Side-chain edits in an antibody Fv designed against an acylphosphatase

The target was an acylphosphatase from a Chloroflexota bacterium, or possibly one domain of that protein. The site lay mainly across its β-strands, extending onto an adjacent helix and loop, and mixed hydrophobic side chains with charged and polar ones. All structures and binding effects were computed, not measured, and may be mistaken.

Target sequence: MKIVSILINGKVQGVGFRAFVLGCANSRGLIGWVKNLRDGRVNIVAGGSEHDLDVFLAAVKSGPPGSKVNHIIVDEVQYDERLNNGLQNFVVVGR

Starting Fv: VH: EVQLVESGGGLVQPGGSLRLSCAASGFSVSKYAISWVRQAPGKGLEWVASISLDGSSTDYADSVKGRFTISADTSKNTAYLQMNSLRAEDTAVYYCARSYELAAPFTLWGQGTLVTVSS VL: DIQMTQSPSSLSASVGDRVTITCRASQDIDYGLAWYQQKPGKAPKLLIYSADYLRSGVPSRFSGSGSGTDFTLTISSLQPEDFATYYCQQDYKTPLTFGQGTKVEIK

Backbone model:
Amino acid sequence: MKIVSILINGKVQGVGFRAFVLGCANSRGLIGWVKNLRDGRVNIVAGGSEHDLDVFLAAVKSGPPGSKVNHIIVDEVQYDERLNNGLQNFVVVGR
Amino acid sequence: EVQLVESGGGLVQPGGSLRLSCAASGFSVSKYAISWVRQAPGKGLEWVASISLDGSSTDYADSVKGRFTISADTSKNTAYLQMNSLRAEDTAVYYCARSYELAAPFTLWGQGTLVTVSS
Amino acid sequence: DIQMTQSPSSLSASVGDRVTITCRASQDIDYGLAWYQQKPGKAPKLLIYSADYLRSGVPSRFSGSGSGTDFTLTISSLQPEDFATYYCQQDYKTPLTFGQGTKVEIK
Repeated sequence: MKIVSILINGKVQGVGFRAFVLGCANSRGLIGWVKNLRDGRVNIVAGGSEHDLDVFLAAVKSGPPGSKVNHIIVDEVQYDERLNNGLQNFVVVGR
Repeated sequence: EVQLVESGGGLVQPGGSLRLSCAASGFSVSKYAISWVRQAPGKGLEWVASISLDGSSTDYADSVKGRFTISADTSKNTAYLQMNSLRAEDTAVYYCARSYELAAPFTLWGQGTLVTVSS
Repeated sequence: DIQMTQSPSSLSASVGDRVTITCRASQDIDYGLAWYQQKPGKAPKLLIYSADYLRSGVPSRFSGSGSGTDFTLTISSLQPEDFATYYCQQDYKTPLTFGQGTKVEIK
């Protein structure tokens, strides 16, 4: 299982972005989470196969209608506490 | 297991040429941008060139345009920097580095290879 | 091109000190700012990306702040392994550019 941390800047809050991400993740069977940050950015942690993550990342970069992804940063991580301690699905975190 | 290894550095006279290699393991270079960043002795970091194999895009620092060419061979999982018309100011340690795309932070670096341009 | 002006160029500090390094972009780069640590003879190491997002595995004494043109790296309590040179870098657009570096030396 490959785990990625994704940080997204742009017009990405209040535009259905987290729901879009959830749908994309579920269609690929990914585990992880998506949350809004207080400063207007979106943070995702996702785990799955390299291929499924590649398809997911392409979709996230496009975003839902009404969004604009200005800057996306992807970093491979070796460990995430939630994913490595039994998270079995993809969830939206917080408000 | 995920790493970048540079090779091909050495001593060369002004006006000469040298080819650097950046061998990747643990990931496919075709899914990332690969950049060359150099550091002259006792000096700071300077971006030199980038290649994004997904879009076949390249970009260069003004100081090397027309002299340096970045390329990649996906069958060898290796990026290259062809350096022509070398000058004394090109003397540096040359690092290769990986990023998700052309304008993104460098999450993985090689150990560097030294290029010395001197008479 | 986007010029990155980093200050100070060097500083002397003791273990336990709070250290602050600043970086200014010549134009608005939003959150497109990374911080690297480099020790002699080693490649740079990414500490912080998107101005204030701490990379996994980097000690929490490191923090970043800022957006637009003015950015800060803070080490809240300097440790012996933190004596190094620090670089900011804009990754907002090519050509990518680095600050001149800040050498943090032991007092």

Heavy- and light-chain residues carry the prefixes H: and L:, target residues carry none, and numbering is sequential along each chain. In the starting model, CDR-H3 lay along the strand from His71 to Asp75, CDR-H1 met Lys2, Glu50 and Asp54, and the light chain covered Leu7, Asn9, Arg41 and Asn43. Each round was compared with the baseline, the best design up to that point.

Round 1 changed L:Asp30 to Leu and L:Arg55 to Lys, and was predicted to weaken binding. In CDR-L1, L:Asp30 had hydrogen-bonded to Asn9, while L:Arg55 of CDR-L2 had formed a salt bridge with Asp75. Leucine cannot make that hydrogen bond, and lysine keeps the charge with a different geometry. The variant could not be placed reliably on the target, so the cause remained uncertain.

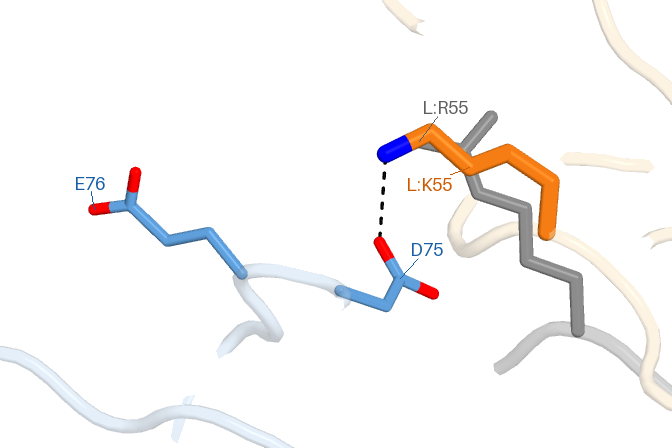
L:Arg55 to Lys beside Asp75 and Glu76, with the old side chain gray, the new one orange and target residues blue. These views use one predicted model apiece and draw its polar contacts as dashes; only those that persist from model to model count as bonds in the text.

In round 2, L:Asp30 to Asn with L:Gly32 to Leu was predicted to leave binding about the same. L:Asn30 only grazed Asn9, but L:Tyr31 took over the hydrogen bond. L:Leu32 packed against His71, which the glycine had hardly reached, while the L:Asp91 backbone lost its bond to that histidine. Gains and losses apparently cancelled, and the starting design remained the baseline.

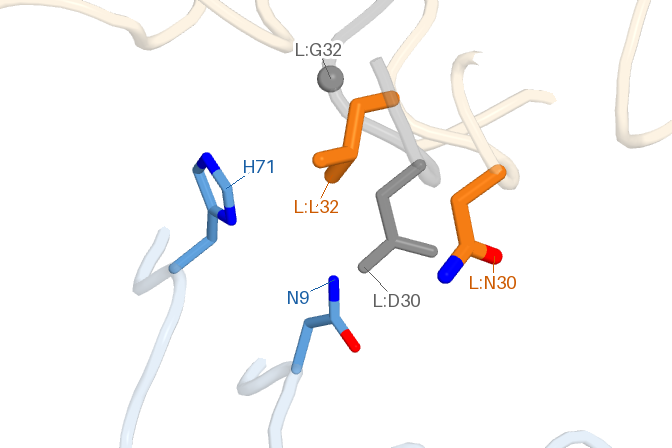
L:Gly32 to Leu and L:Asp30 to Asn, with Asn9 and His71.

Round 3 paired L:Ser50 to Arg with L:Arg55 to His, which was predicted to impair binding. The small CDR-L2 serine had rested on Leu7 and bonded to Arg41 through its backbone. An arginine there might crowd the interface and repel Arg41, and histidine is a short, mostly neutral partner for Asp75. No dependable complex emerged to test either idea.

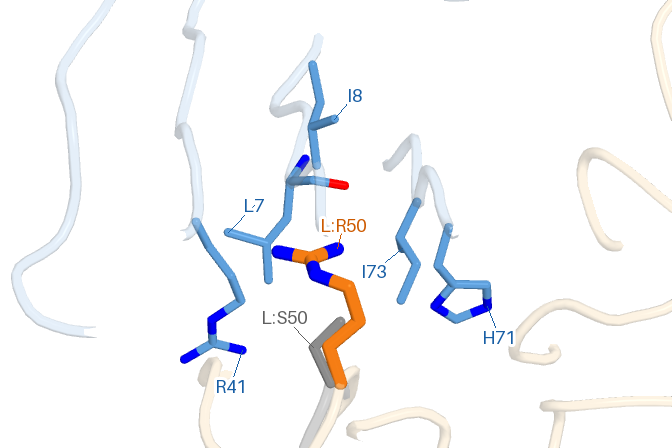
L:Ser50 to Arg, laid onto the earlier design's pose, near Leu7, Arg41 and Ile73.

The edits of round 4, L:Asp30 to Arg and L:Tyr53 to Phe, were predicted to strengthen binding. L:Arg30 gave up the hydrogen bond to Asn9 and merely brushed Asn70. In CDR-L2, L:Phe53 kept the tyrosine's packing on Leu7 and Asn43 without its hydrogen bond to Asn43. The ring thus seemed sufficient, although the contacts did not explain the gain. Both edits entered the baseline.

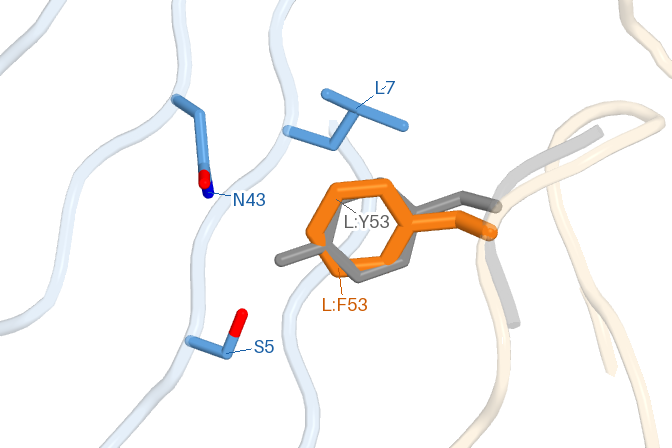
L:Tyr53 to Phe, with Ser5, Leu7 and Asn43.

In round 5, H:Glu101 to Val and L:Asp52 to Glu were predicted to impair binding severely. H:Glu101 of CDR-H3 had paired with Lys61 and bonded to the Ile72 backbone, neither of which a valine side chain can do. L:Asp52 of CDR-L2 had paired with Arg41 close to the like-charged Asp39, where a longer acid might fit poorly. The variant's position was too uncertain to separate these possibilities.

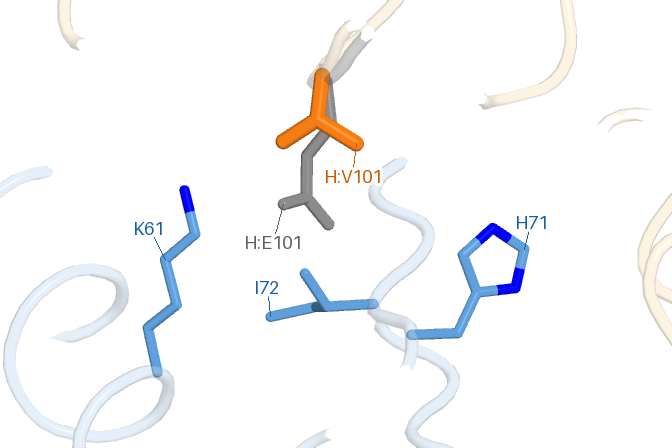
H:Glu101 to Val, laid onto the earlier design's pose, with Lys61, His71 and Ile72.

Round 6 combined H:Thr107 to Val with L:Tyr49 to Phe and was predicted to weaken binding greatly. H:Thr107 of CDR-H3 had lain against Asp75, and the framework residue L:Tyr49 against Leu7 and Ile73. Each edit removed a hydroxyl while roughly preserving shape, perhaps leaving too little polarity around Asp75. This was conjecture, as no trustworthy binding mode was found.

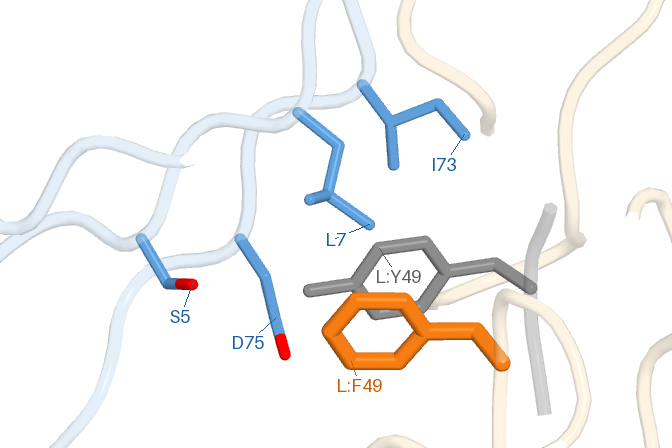
L:Tyr49 to Phe, with Leu7, Ile73 and Asp75.

In round 7, H:Ala103 to Arg together with L:Tyr92 to Asp was predicted to improve binding. H:Arg103 of CDR-H3 retained the alanine's backbone hydrogen bond to His71, and position 92 in CDR-L3 made no lasting target contact before or after. These contacts offered no clear reason for the improvement. Both edits were carried forward.

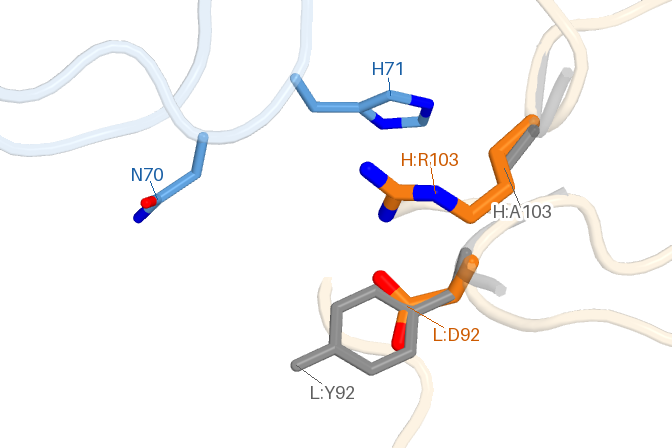
H:Ala103 to Arg and L:Tyr92 to Asp, with Asn70 and His71.

Round 8 replaced H:Arg98 with Tyr and H:Tyr100 with Leu, both in CDR-H3, and was predicted to impair binding sharply. H:Arg98 had formed a salt bridge with Glu76, and H:Tyr100 had covered Ile72 and Val74. Losing the positive charge, the broad aromatic surface or both may have undermined the loop's hold, but the variant gave no reliable structure to inspect.

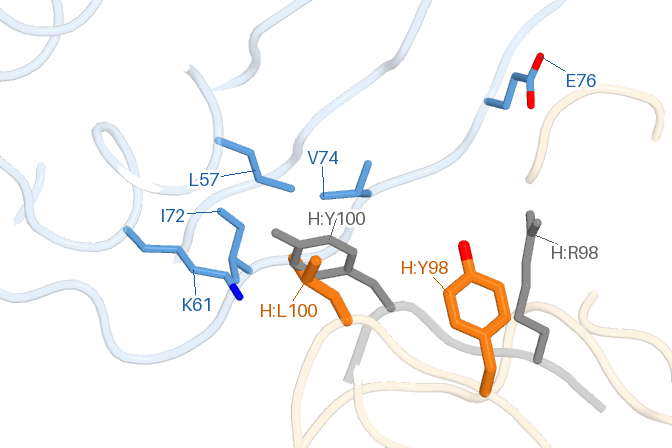
H:Tyr100 to Leu and H:Arg98 to Tyr, with Ile72, Val74 and Glu76.

For round 9, H:Thr107 to Leu and L:Asp91 to Gly were predicted to weaken binding substantially. The leucine still packed on Asp75, and position 91 in CDR-L3 stayed in marginal contact with His71. L:Arg55 lost its salt bridge to Asp75, and new contacts from L:Tyr49, L:Phe53 and L:Ser56 did not compensate. A hydrophobic group beside the carboxylate may have been unfavorable, or glycine may have loosened CDR-L3.

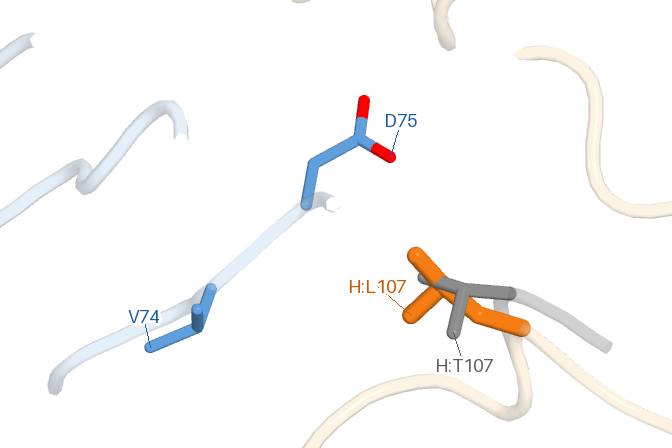
H:Thr107 to Leu, with Val74 and Asp75.

Round 10 introduced H:Lys31 to Arg and H:Ala104 to Asn, which were predicted to strengthen binding greatly. In CDR-H1, H:Arg31 preserved the salt bridges to Glu50 and Asp54. In CDR-H3, where alanine had scarcely met His71, H:Asn104 packed on Ile73 and hydrogen-bonded to the backbone of Ile72 and Val74. An amide can both donate and accept hydrogen bonds, which suits an exposed strand edge. H:Tyr32 also gained bonds to Lys2 and Glu76, while some packing on Ile72 and Asp75 was lost. The pair joined the baseline with the credit shared.

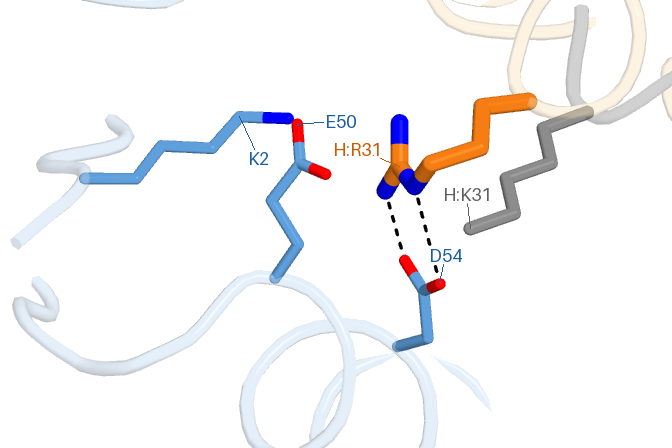
H:Lys31 to Arg, with Lys2, Glu50 and Asp54.

In round 11, L:Tyr49 to Gly and L:Asp52 to Gly were predicted to impair binding heavily. The edits stripped away the ring lying across Leu7, Ile73 and Asp75 and the acid paired with Arg41. Relief of any repulsion from Asp39 was apparently not enough to offset this, and the model no longer settled on a credible complex.

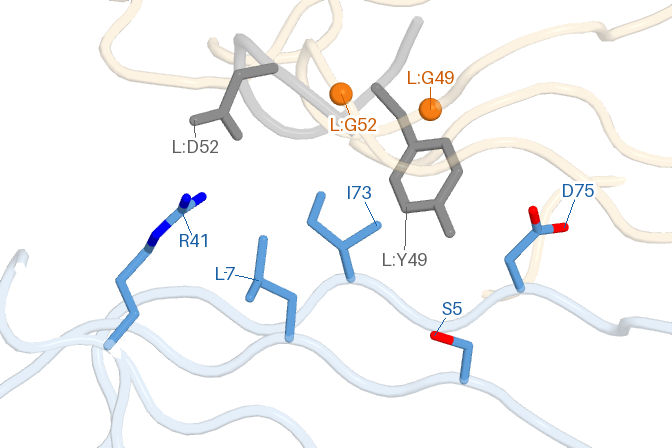
L:Tyr49 to Gly and L:Asp52 to Gly, with Leu7, Arg41, Ile73 and Asp75.

Round 12, H:Thr107 to Asn with L:Arg55 to Asn, was predicted to leave binding essentially unchanged. Position 107 lost its already faint contact with Asp75, and the salt bridge from position 55 disappeared. L:Tyr49 hydrogen-bonded to Asp75 instead, and L:Tyr31 to the Asp39 backbone. The salt bridge therefore looked dispensable in this setting, possibly because Asp75 still had a polar partner. The baseline was retained.

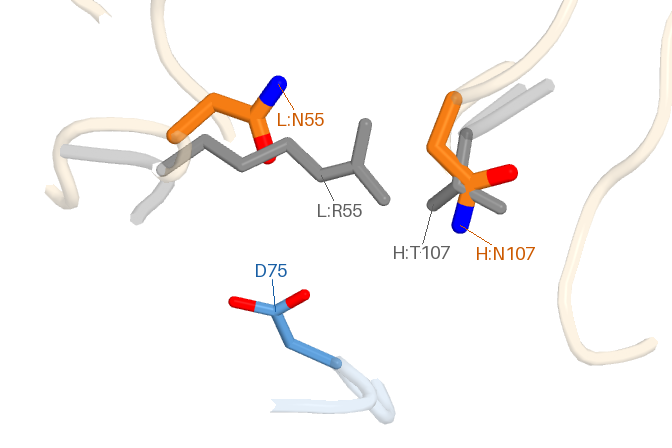
L:Arg55 to Asn and H:Thr107 to Asn, with Asp75.

In round 13, H:Tyr100 to Phe and L:Ser50 to Gly were predicted to have little effect on binding. H:Phe100 stayed on Leu57 and Val74 but no longer reached Val4 or Glu76. L:Gly50 kept the backbone bond to Arg41 and lost the side-chain one. An aromatic ring at the first position and a small residue at the second seemed adequate without their hydroxyls. Neither edit was kept.

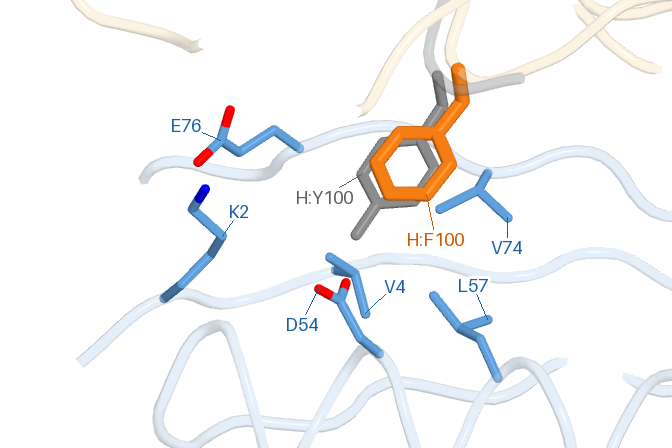
H:Tyr100 to Phe, with Val4, Leu57, Val74 and Glu76.

Round 14 changed H:Arg31 to Phe and H:Arg103 to Asn, and was predicted to weaken binding. H:Phe31 packed on Glu50, His51 and Asp54 but could not form salt bridges. In the baseline, H:Arg103 had come to pack on His71 and bond to the Asn70 backbone, whereas asparagine kept only the backbone bond to His71. H:Tyr32 also left Glu76 for Glu50. The added ring packing seemed a poor exchange for these losses.

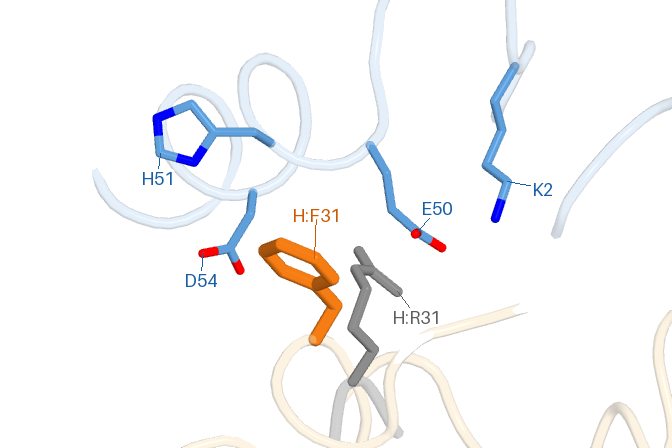
H:Arg31 to Phe, with Glu50, His51 and Asp54.

In round 15, H:Arg31 to Lys with H:Asn104 to Ser was predicted to impair binding markedly. Lysine maintained the salt bridges to Glu50 and Asp54, but serine only skimmed His71, Ile72 and Ile73, without the bonds to the strand backbone. H:Tyr32 also lost its bond to Lys2. The contacts pointed toward the missing asparagine, although a contribution from position 31 could not be excluded.

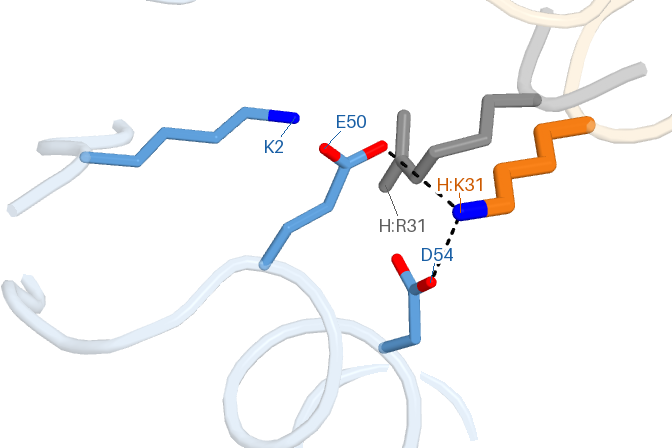
H:Arg31 to Lys, with Lys2, Glu50 and Asp54.

Round 16 made the CDR-L1 edits L:Arg30 to Pro and L:Tyr31 to Ala, which were predicted to weaken binding. The arginine had by then packed on Asn9 and Asn70, and the tyrosine on Asn9, Asp39 and Arg41. Proline hardly reached Asn9, and alanine met only His71. The smaller side chains probably left this edge of the site poorly covered, and heavy-chain packing on Val4 and Glu76 also fell away.

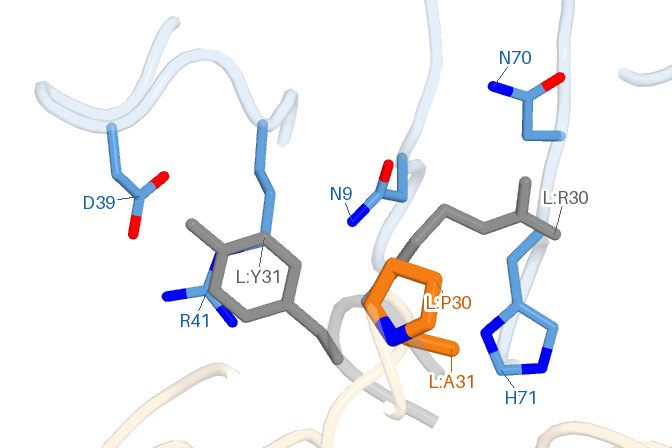
L:Tyr31 to Ala and L:Arg30 to Pro, with Asn9, Asp39, Arg41, Asn70 and His71.

In round 17, H:Arg103 to Tyr and H:Thr107 to Trp were predicted to impair binding strongly. H:Tyr103 lost the hydrogen bonds to Asn70 and His71. H:Trp107 packed on Ile73, Val74 and Asp75 and bonded to Asp75, but H:Pro105 left Ile73 and CDR-L1 lost packing on Asn9 and Asn70. The bulky rings may have displaced their neighbors, costing more than the tryptophan's contacts supplied.

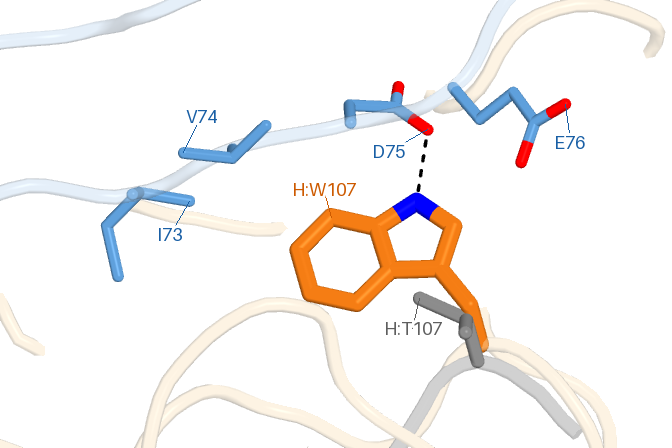
H:Thr107 to Trp, with Ile73, Val74, Asp75 and Glu76.

The best design overall came from round 10. It carried H:Lys31 to Arg, H:Ala103 to Arg, H:Ala104 to Asn, L:Asp30 to Arg, L:Tyr53 to Phe and L:Tyr92 to Asp. Its interface was modelled with confidence, and it was predicted to bind far more strongly than the starting Fv.

Final Fv: VH: EVQLVESGGGLVQPGGSLRLSCAASGFSVSRYAISWVRQAPGKGLEWVASISLDGSSTDYADSVKGRFTISADTSKNTAYLQMNSLRAEDTAVYYCARSYELRNPFTLWGQGTLVTVSS VL: DIQMTQSPSSLSASVGDRVTITCRASQDIRYGLAWYQQKPGKAPKLLIYSADFLRSGVPSRFSGSGSGTDFTLTISSLQPEDFATYYCQQDDKTPLTFGQGTKVEIK

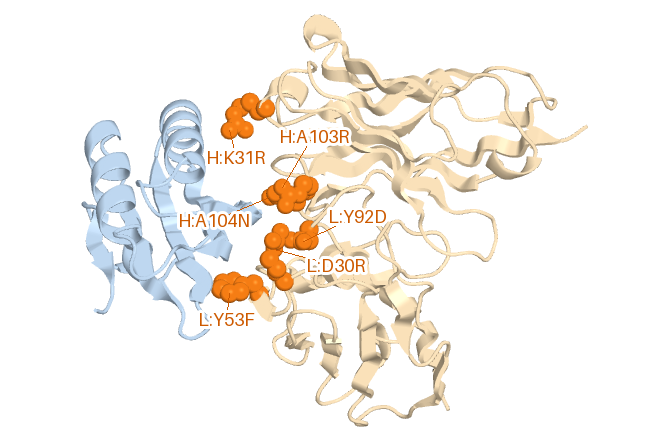
The whole final complex, with the target pale blue, the binder pale orange and side chains that differ from the start as orange spheres.

Because edits came in pairs, the preferences of single positions remained inferences. The predictions favored a CDR-H3 bonded to the target backbone from Asn70 to Val74, with Asn at H:104, Arg at H:103 and H:Pro105 resting on Ile73. They favored aromatic rings over the hydrophobic patches: Tyr or Phe at H:100 on Leu57 and Val74, Tyr at L:49 on Leu7 and Ile73, and Phe at L:53 on Leu7 and Leu37. At the margins, H:Tyr32 met Lys2 and Glu76, and L:Arg30 and L:Tyr31 covered Asn9. Complementary charges completed the interface, with H:Arg31 at Glu50 and Asp54, H:Arg98 at Glu76, H:Glu101 at Lys61 and L:Asp52 at Arg41.

The predictions disfavored variants that removed those charge pairs, shortened H:Asn104, gave up the rings at H:100, L:31 or L:49, or put Arg in place of a small residue at L:50. Near Asp75, they tolerated loss of the L:Arg55 salt bridge when polar neighbors remained, but favored a small polar residue at H:107 over Val, Leu or Trp.